Side-chain substitutions in a minibinder against a plasmid stabilization protein

The starting design was a 69-residue minibinder that laid its first helix across a largely helical face of its target, a plasmid stabilization protein from Bacillota. All structures and binding effects described here came from computation, and none was measured in an experiment.

Target sequence: MVMQNVNLAYKLIYRKEAVKFLAKQEKEVQERIAIALKGLLYIPPQGDIKKMRGHQGLYRLRVGTYRILFRIDHHEQMIYIEAIGNRGDVY

Starting binder: NPEDLLTEAEIAGFKKFFDIMQRILVDMVREALREAGGDTAARRAIKAYIRSVRATVRQDKRDVSNANQ

This is the structural model for those sequences.
Amino acid sequence: MVMQNVNLAYKLIYRKEAVKFLAKQEKEVQERIAIALKGLLYIPPQGDIKKMRGHQGLYRLRVGTYRILFRIDHHEQMIYIEAIGNRGDVY
Amino acid sequence: NPEDLLTEAEIAGFKKFFDIMQRILVDMVREALREAGGDTAARRAIKAYIRSVRATVRQDKRDVSNANQ
């Protein structure tokens, strides 16, 4: 199940902290994270997602030991990748 | 602010990530092409999306290359 449940209008936008983290990762880790980020383009978004308590509109996507913090702007159809890190580094 | 700048190594590493992301998105859409079968309008729309993904990745690579300017 792919195209009828994928919102191709949404764009992933990467903050500099996420860019710096991704740039340091080996190819295999970059691939795992890319696959997980692709899941955010589905309707509904797929993955181990939780809303971060105490932070307006912030979500966490878990990928093994990694945590991806993101926000969704439905009006502009953008997904902001705010930060990526290991379990203890990103909340 | 120097700590906000991306190093050349970081720029190169992130460009590799964009190449990976492009491959994954294109593969996802190619599976949709197989599911579309002989539906000409669906196939045309899907192929246009693939071109759009590739164009976006090229632009993002230029943008990250120029991020410190």

Along that first helix, binder F14, F17 and F18 gathered around target Y14, while M21, I24, L25 and M28 formed a hydrophobic stripe beside target K38. The binder's opening loop lay against target K16 and K20, and its second helix reached target L8 and K11. Each variant was made from the best design so far, the incumbent, and compared with it.

The first variant combined K16T, F17V and R23Y. Binder K16 had grazed target Q30, F17 had nestled among target Y14, L22, Q30 and A34, and R23 had formed a salt bridge with target E31. The combination was predicted to be severely damaging, and no reliable bound arrangement emerged. Losing the ring or the charge pair could have been responsible.

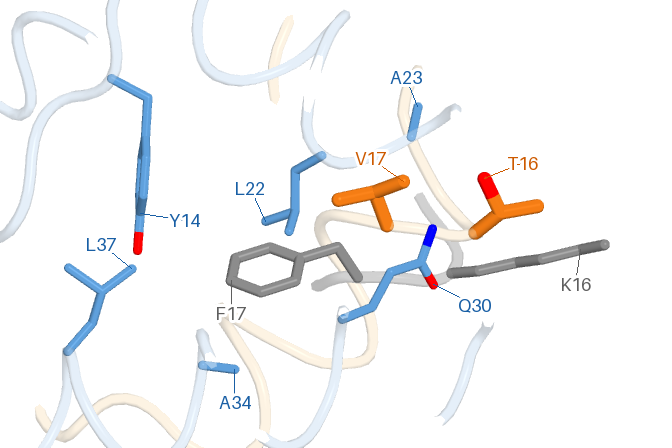
F17V and K16T near target Y14, L22, Q30 and A34, with old side chains in gray, new ones in orange and target residues in blue. Only one of the repeated predictions is pictured each time, with dashes for its possible hydrogen bonds; some don't hold up in repeat predictions, and the text doesn't count them.

F14R and Y49R replaced two aromatic binder residues, the first resting on target Y14, V19 and L22, the second on target L8. By the model, this variant was far less likely to bind. Its placement was uncertain, but putting charged groups against mostly nonpolar patches was a plausible cost.

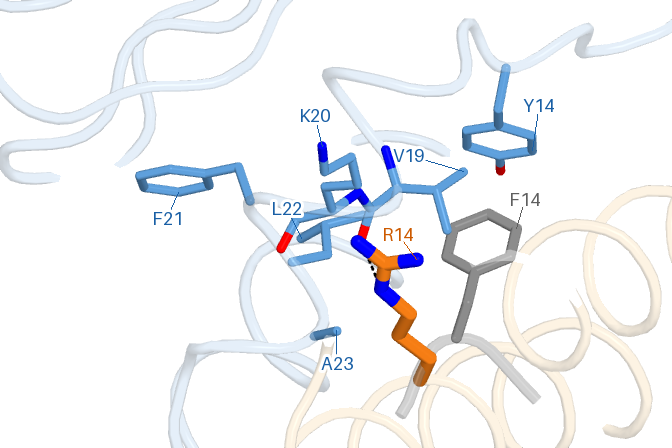
F14R beside target Y14, V19 and L22.

Next came F14W, M21W and R23H. Binder F14 had touched target Y14, V19 and L22, M21 had met target A34, L37 and K38, and R23 had paired with target E31. Together they were predicted to weaken binding greatly. With no dependable complex to inspect, crowding by the tryptophans and loss of the salt bridge both remained possible.

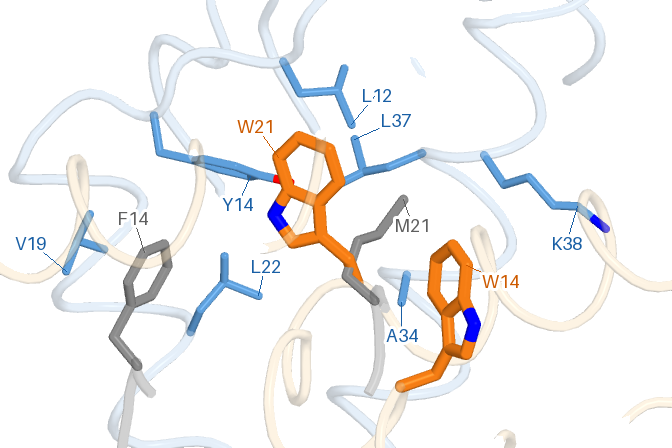
M21W and F14W, overlaid on the earlier design's pose, near target Y14, L22, A34 and L37.

F17M changed only the binder ring lying among target Y14, L22, Q30 and A34. The variant was predicted to bind much more weakly and had no convincing position on the target. Methionine is hydrophobic but flexible and lacks a flat face, so hydrophobicity alone was apparently insufficient here.

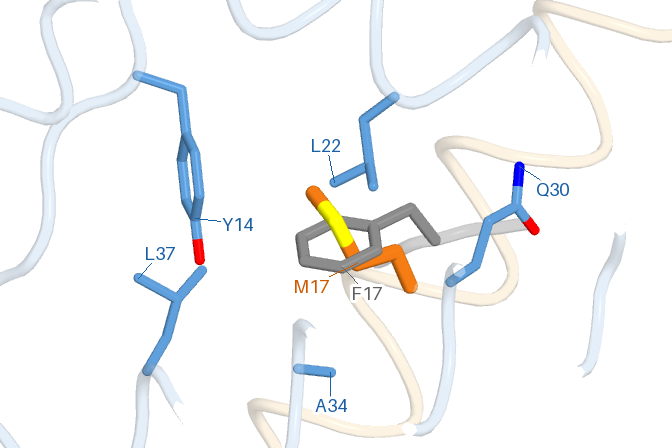
F17M among target Y14, L22, Q30 and A34.

On the binder's second helix, D60Y removed a salt bridge to target K11. It was predicted to be tolerated, without displacing the incumbent. The tyrosine leaned on target Y14 and hydrogen-bonded to its backbone, binder T56 gained a hydrogen bond to target K11, and binder A32 left target M3. The gains and losses may have cancelled.

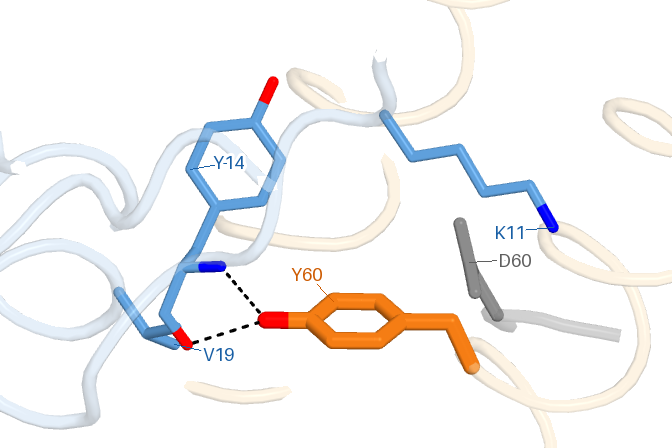
D60Y with target K11, Y14 and V19.

I24Y put a ring where the binder's isoleucine had met target A34, I35 and K38. Predicted binding hardly changed, and the substitution was not kept. The tyrosine lay against target E31 and I35, suggesting room for a larger side chain to find alternative partners.

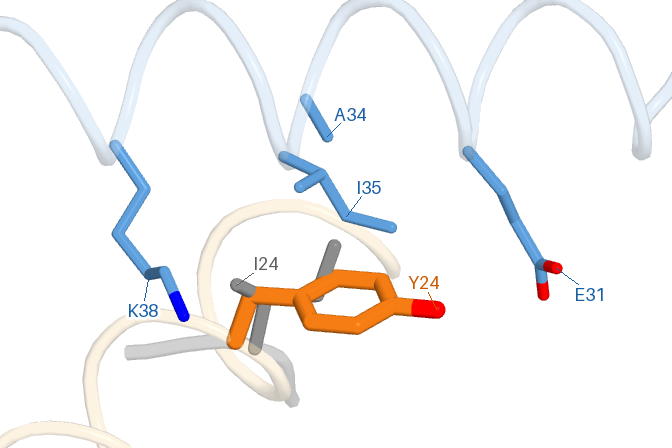
I24Y beside target E31, A34, I35 and K38.

F17V was then paired with I24M, altering the binder's contacts with target Y14, L22, Q30 and A34 at one position and A34, I35 and K38 at the other. The pair was predicted to be highly damaging, leaving no trustworthy complex. Given the single substitutions already seen, the missing ring was the likelier cause.

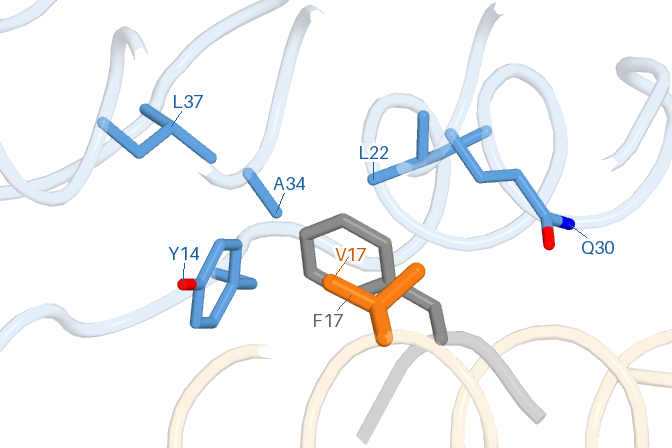
F17V with target Y14, L22, Q30 and A34.

In the binder's opening loop, D4W replaced an aspartate whose backbone hydrogen-bonded to target K16. The model found this variant about as likely to bind, so the starting design stayed. Tryptophan kept the same bond, which probably depended little on the side chain.

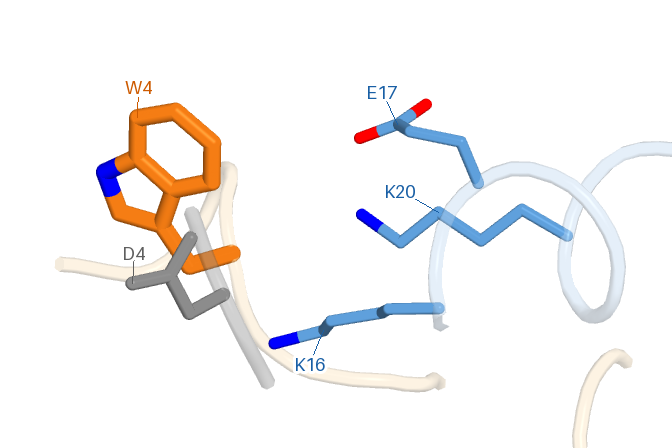
D4W near target K16, E17 and K20.

K16Q exchanged the binder lysine that brushed target Q30 for a neutral amide. It was predicted to strengthen binding, and this variant became the incumbent. The glutamine hydrogen-bonded to target Q30 and rested against target K27, while binder E10 gained a salt bridge to target K24. The new bonds may have helped, as may removing a positive charge near a target lysine.

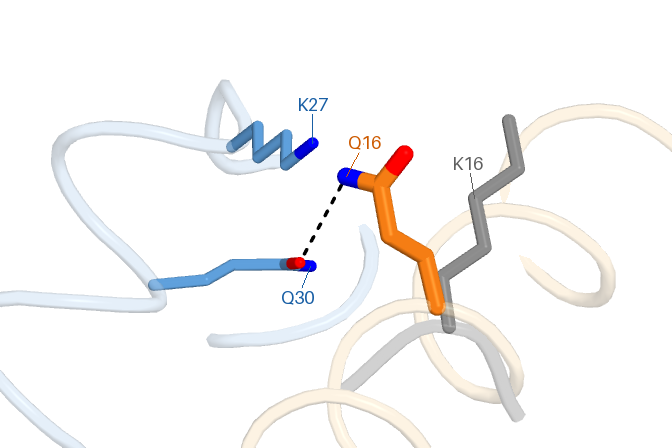
K16Q beside target K27 and Q30.

With K16Q carried forward, F17N introduced an amide at the binder position facing target Y14, L22, Q30 and A34. Binding was predicted to weaken sharply, and the binder could not be placed with confidence. A small polar group presumably filled this largely nonpolar site poorly.

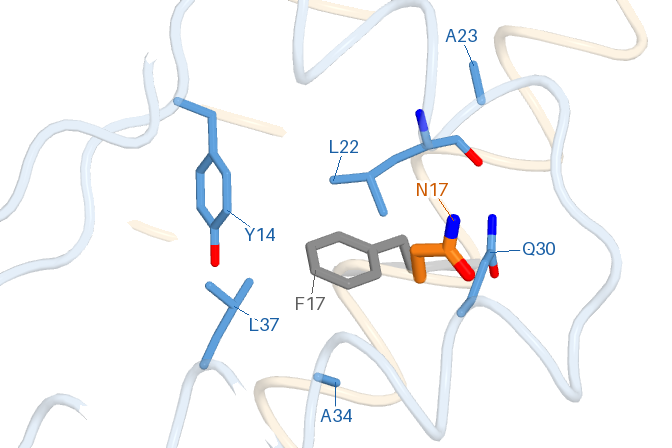
F17N, superimposed on the earlier design's pose, among target Y14, L22, Q30 and A34.

Another variant carried A32L, Y49A and Q69N. Binder A32 had touched target M3, Y49 had touched target L8, and Q69 had no consistent partner. The set was predicted to be neutral and was not adopted. Leucine still met target M3, and as alanine nearly lost target L8, binder V29 picked it up, perhaps compensating. Binder E10 and Q16 parted from target K24 and K27, respectively.

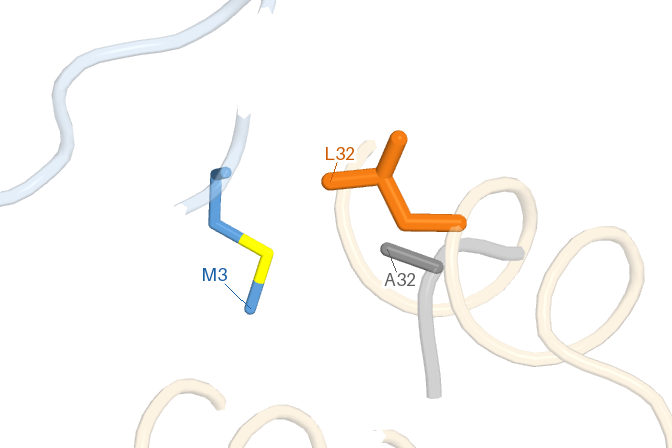
A32L next to target M3.

F18L and A32S changed binder residues that had rested on target Y14 and M3, respectively. This variant was predicted to bind far more tightly and took over as incumbent. Yet L18 only skimmed target Y14, S32 scarcely reached target Q4, and binder E10 lost its packing against target K24. The contacts did not explain the gain, and neither substitution could be credited alone.

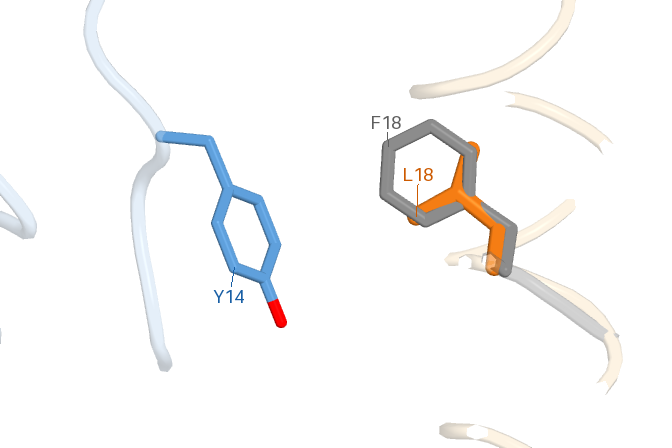
F18L next to target Y14.

On that background came F17I, R23E and I24R. Binder F17 had occupied its site between target Y14 and A34, R23 had paired with target E31, and I24 had met target A34, I35 and K38. The model made binding far less likely and offered no reliable arrangement. Besides removing the ring, the substitutions probably set like charges near target E31 and K38.

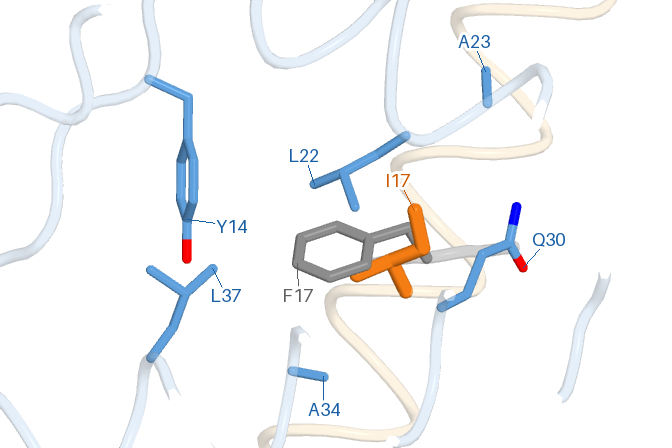
F17I among target Y14, L22, Q30 and A34.

L6D, F17L and Y49I followed. Binder L6 had lain against target K16 and K20, F17 against target Y14, L22, Q30 and A34, and Y49 against target L8. The trio was predicted to be very damaging. No credible complex resulted, consistent with a need for an aromatic residue at position 17, although the other changes could have contributed.

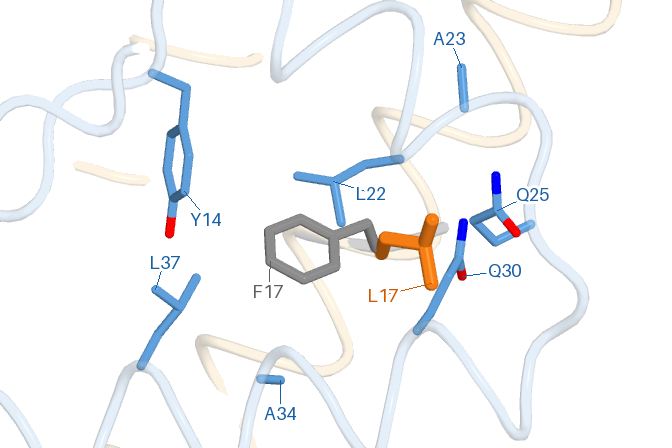
F17L, laid onto the earlier design's pose, near target Y14, L22, Q30 and A34.

M21I, V29L and S32L all fell on the binder's first helix. M21 had contacted target L12, A34, L37 and K38, whereas V29 and S32 had only grazed target L8 and Q4. The combination was predicted to be advantageous, and all three entered the incumbent. I21 retained target A34 and L37, L29 still just brushed target L8, and L32 settled on target V6. Binder L25 also reached target L41, and Y49 added packing on target A9 and a hydrogen bond to the backbone of target Y10. Closer seating at this end of the interface may have explained the joint benefit.

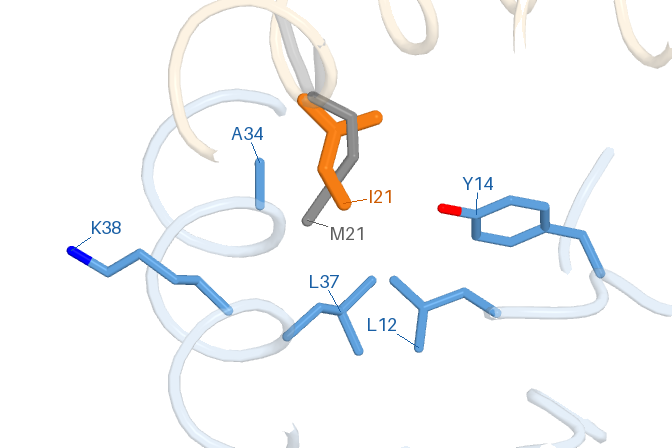
M21I with target L12, A34, L37 and K38.

D4K and F17W altered the binder's loop residue bonded to target K16 and its ring among target Y14, L22, Q30 and A34. They were predicted to be tolerated, and the incumbent stood. K4 preserved the backbone bond. W17 kept the old neighbors, reached target I33 and L37, and hydrogen-bonded to target Y14 and, through its backbone, Q30. Binder I21 shifted from target L37 to L12. A large aromatic face seemed to be what the earlier replacements had lacked.

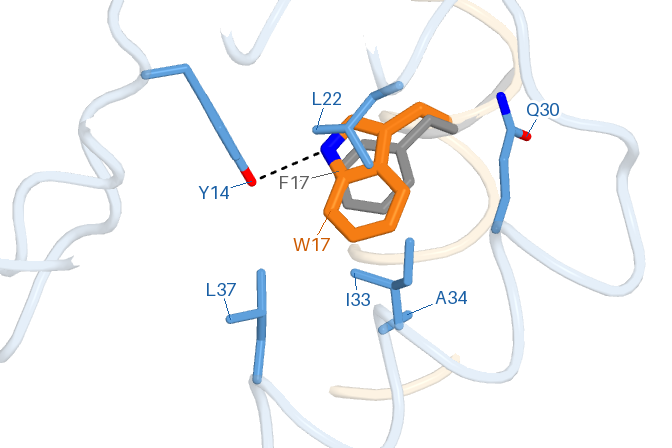
F17W among target Y14, L22, Q30, I33, A34 and L37.

Y49A alone removed the binder tyrosine that lay on target L8 and A9 and bonded to the backbone of target Y10. Predicted binding stayed about level, and the tyrosine was retained. Alanine still met target L8, and binder I21 again traded target L37 for L12. The tyrosine's extra contacts were apparently dispensable.

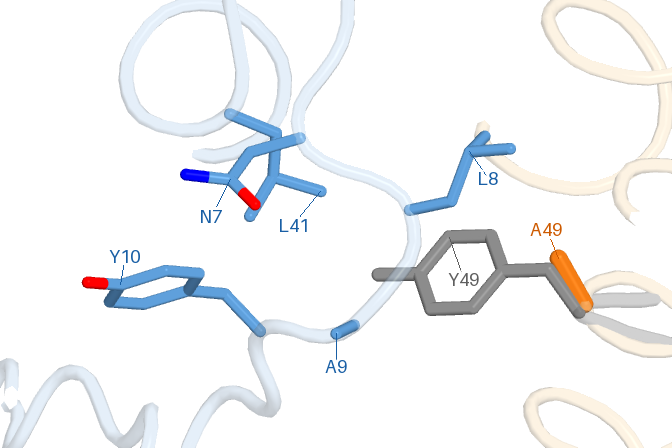
Y49A beside target L8, A9 and Y10.

L5F and E10A changed a binder leucine that grazed target K20 and a glutamate that rested on target A23. The pair was predicted to make little difference and was left behind. F5 had no steady partner, A10 hardly reached target A23, and binder D4 gained a salt bridge to target K16. Either the old contacts mattered little or the bridge offset their loss.

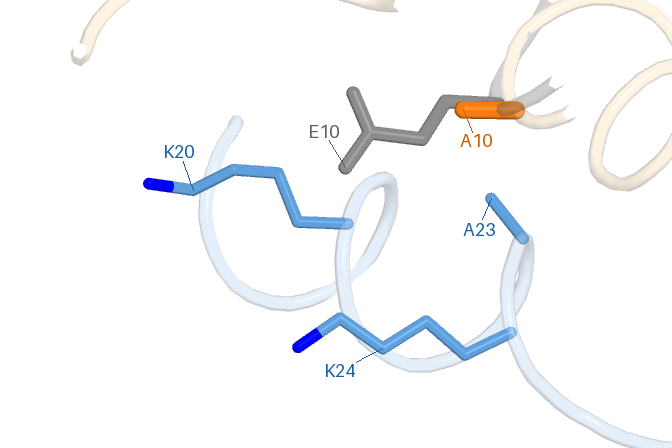
E10A near target K20, A23 and K24.

I20A shortened a binder side chain lying against target K27, Q30 and E31. It was predicted to be tolerated, leaving the incumbent in place. Alanine made only glancing contact with target E31 and A34, and binder I21 moved from target L37 to L12. Packing against those polar neighbors had perhaps contributed little.

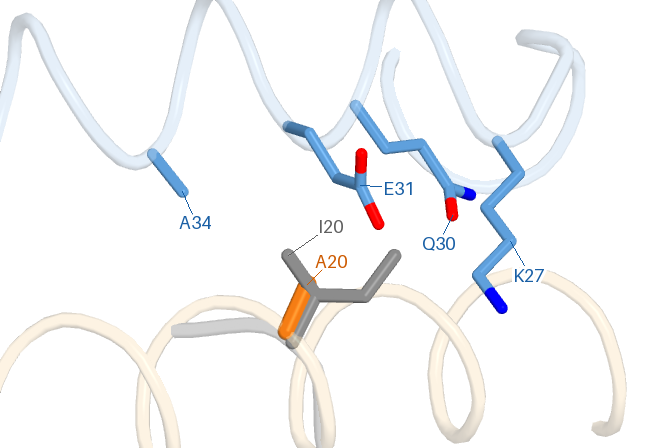
I20A with target K27, Q30, E31 and A34.

The best design overall was the one formed by adding M21I, V29L and S32L. It differed from the start by K16Q, F18L, M21I, V29L and A32L, and was predicted to bind far more tightly, with a confidently modelled interface.

Final binder: NPEDLLTEAEIAGFKQFLDIIQRILVDMLRELLREAGGDTAARRAIKAYIRSVRATVRQDKRDVSNANQ

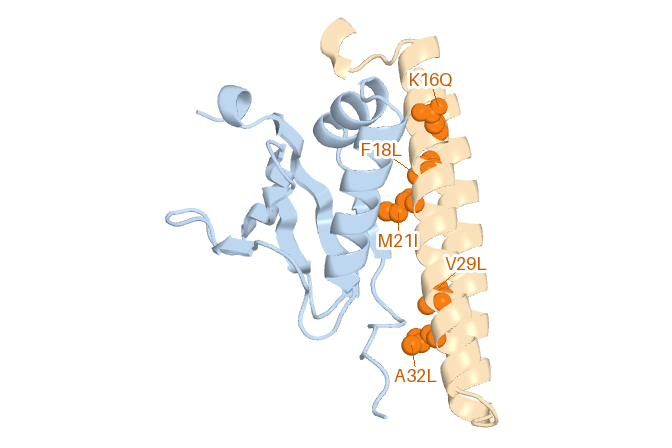
The whole final complex, with the target in pale blue, the binder in pale orange and side chains that differ from the start as orange spheres.

Above all, the predictions favored a large aromatic residue at binder position 17, facing target Y14, L22, Q30 and A34. Phenylalanine or tryptophan served, whereas every variant with a nonaromatic residue there was predicted to bind much more weakly. They also favored glutamine at 16, within hydrogen-bonding reach of target Q30. The preferred design had leucine at 18 and nonpolar side chains at 21, 24, 25, 28 and 32, covering target A34, L37, K38 and V6, although the gains at 18, 21 and 32 were seen only in combinations.

Binder F14 on the target's nonpolar patch and R23 opposite target E31 seemed worth keeping, with the caveat that neither was changed alone. Positions 4, 20, 24, 49 and 60 each accepted a single substitution with little predicted effect. The clearest thing to avoid was losing the ring at 17, and more tentatively, charge at 14 or 24 and extra bulk at 14 and 21.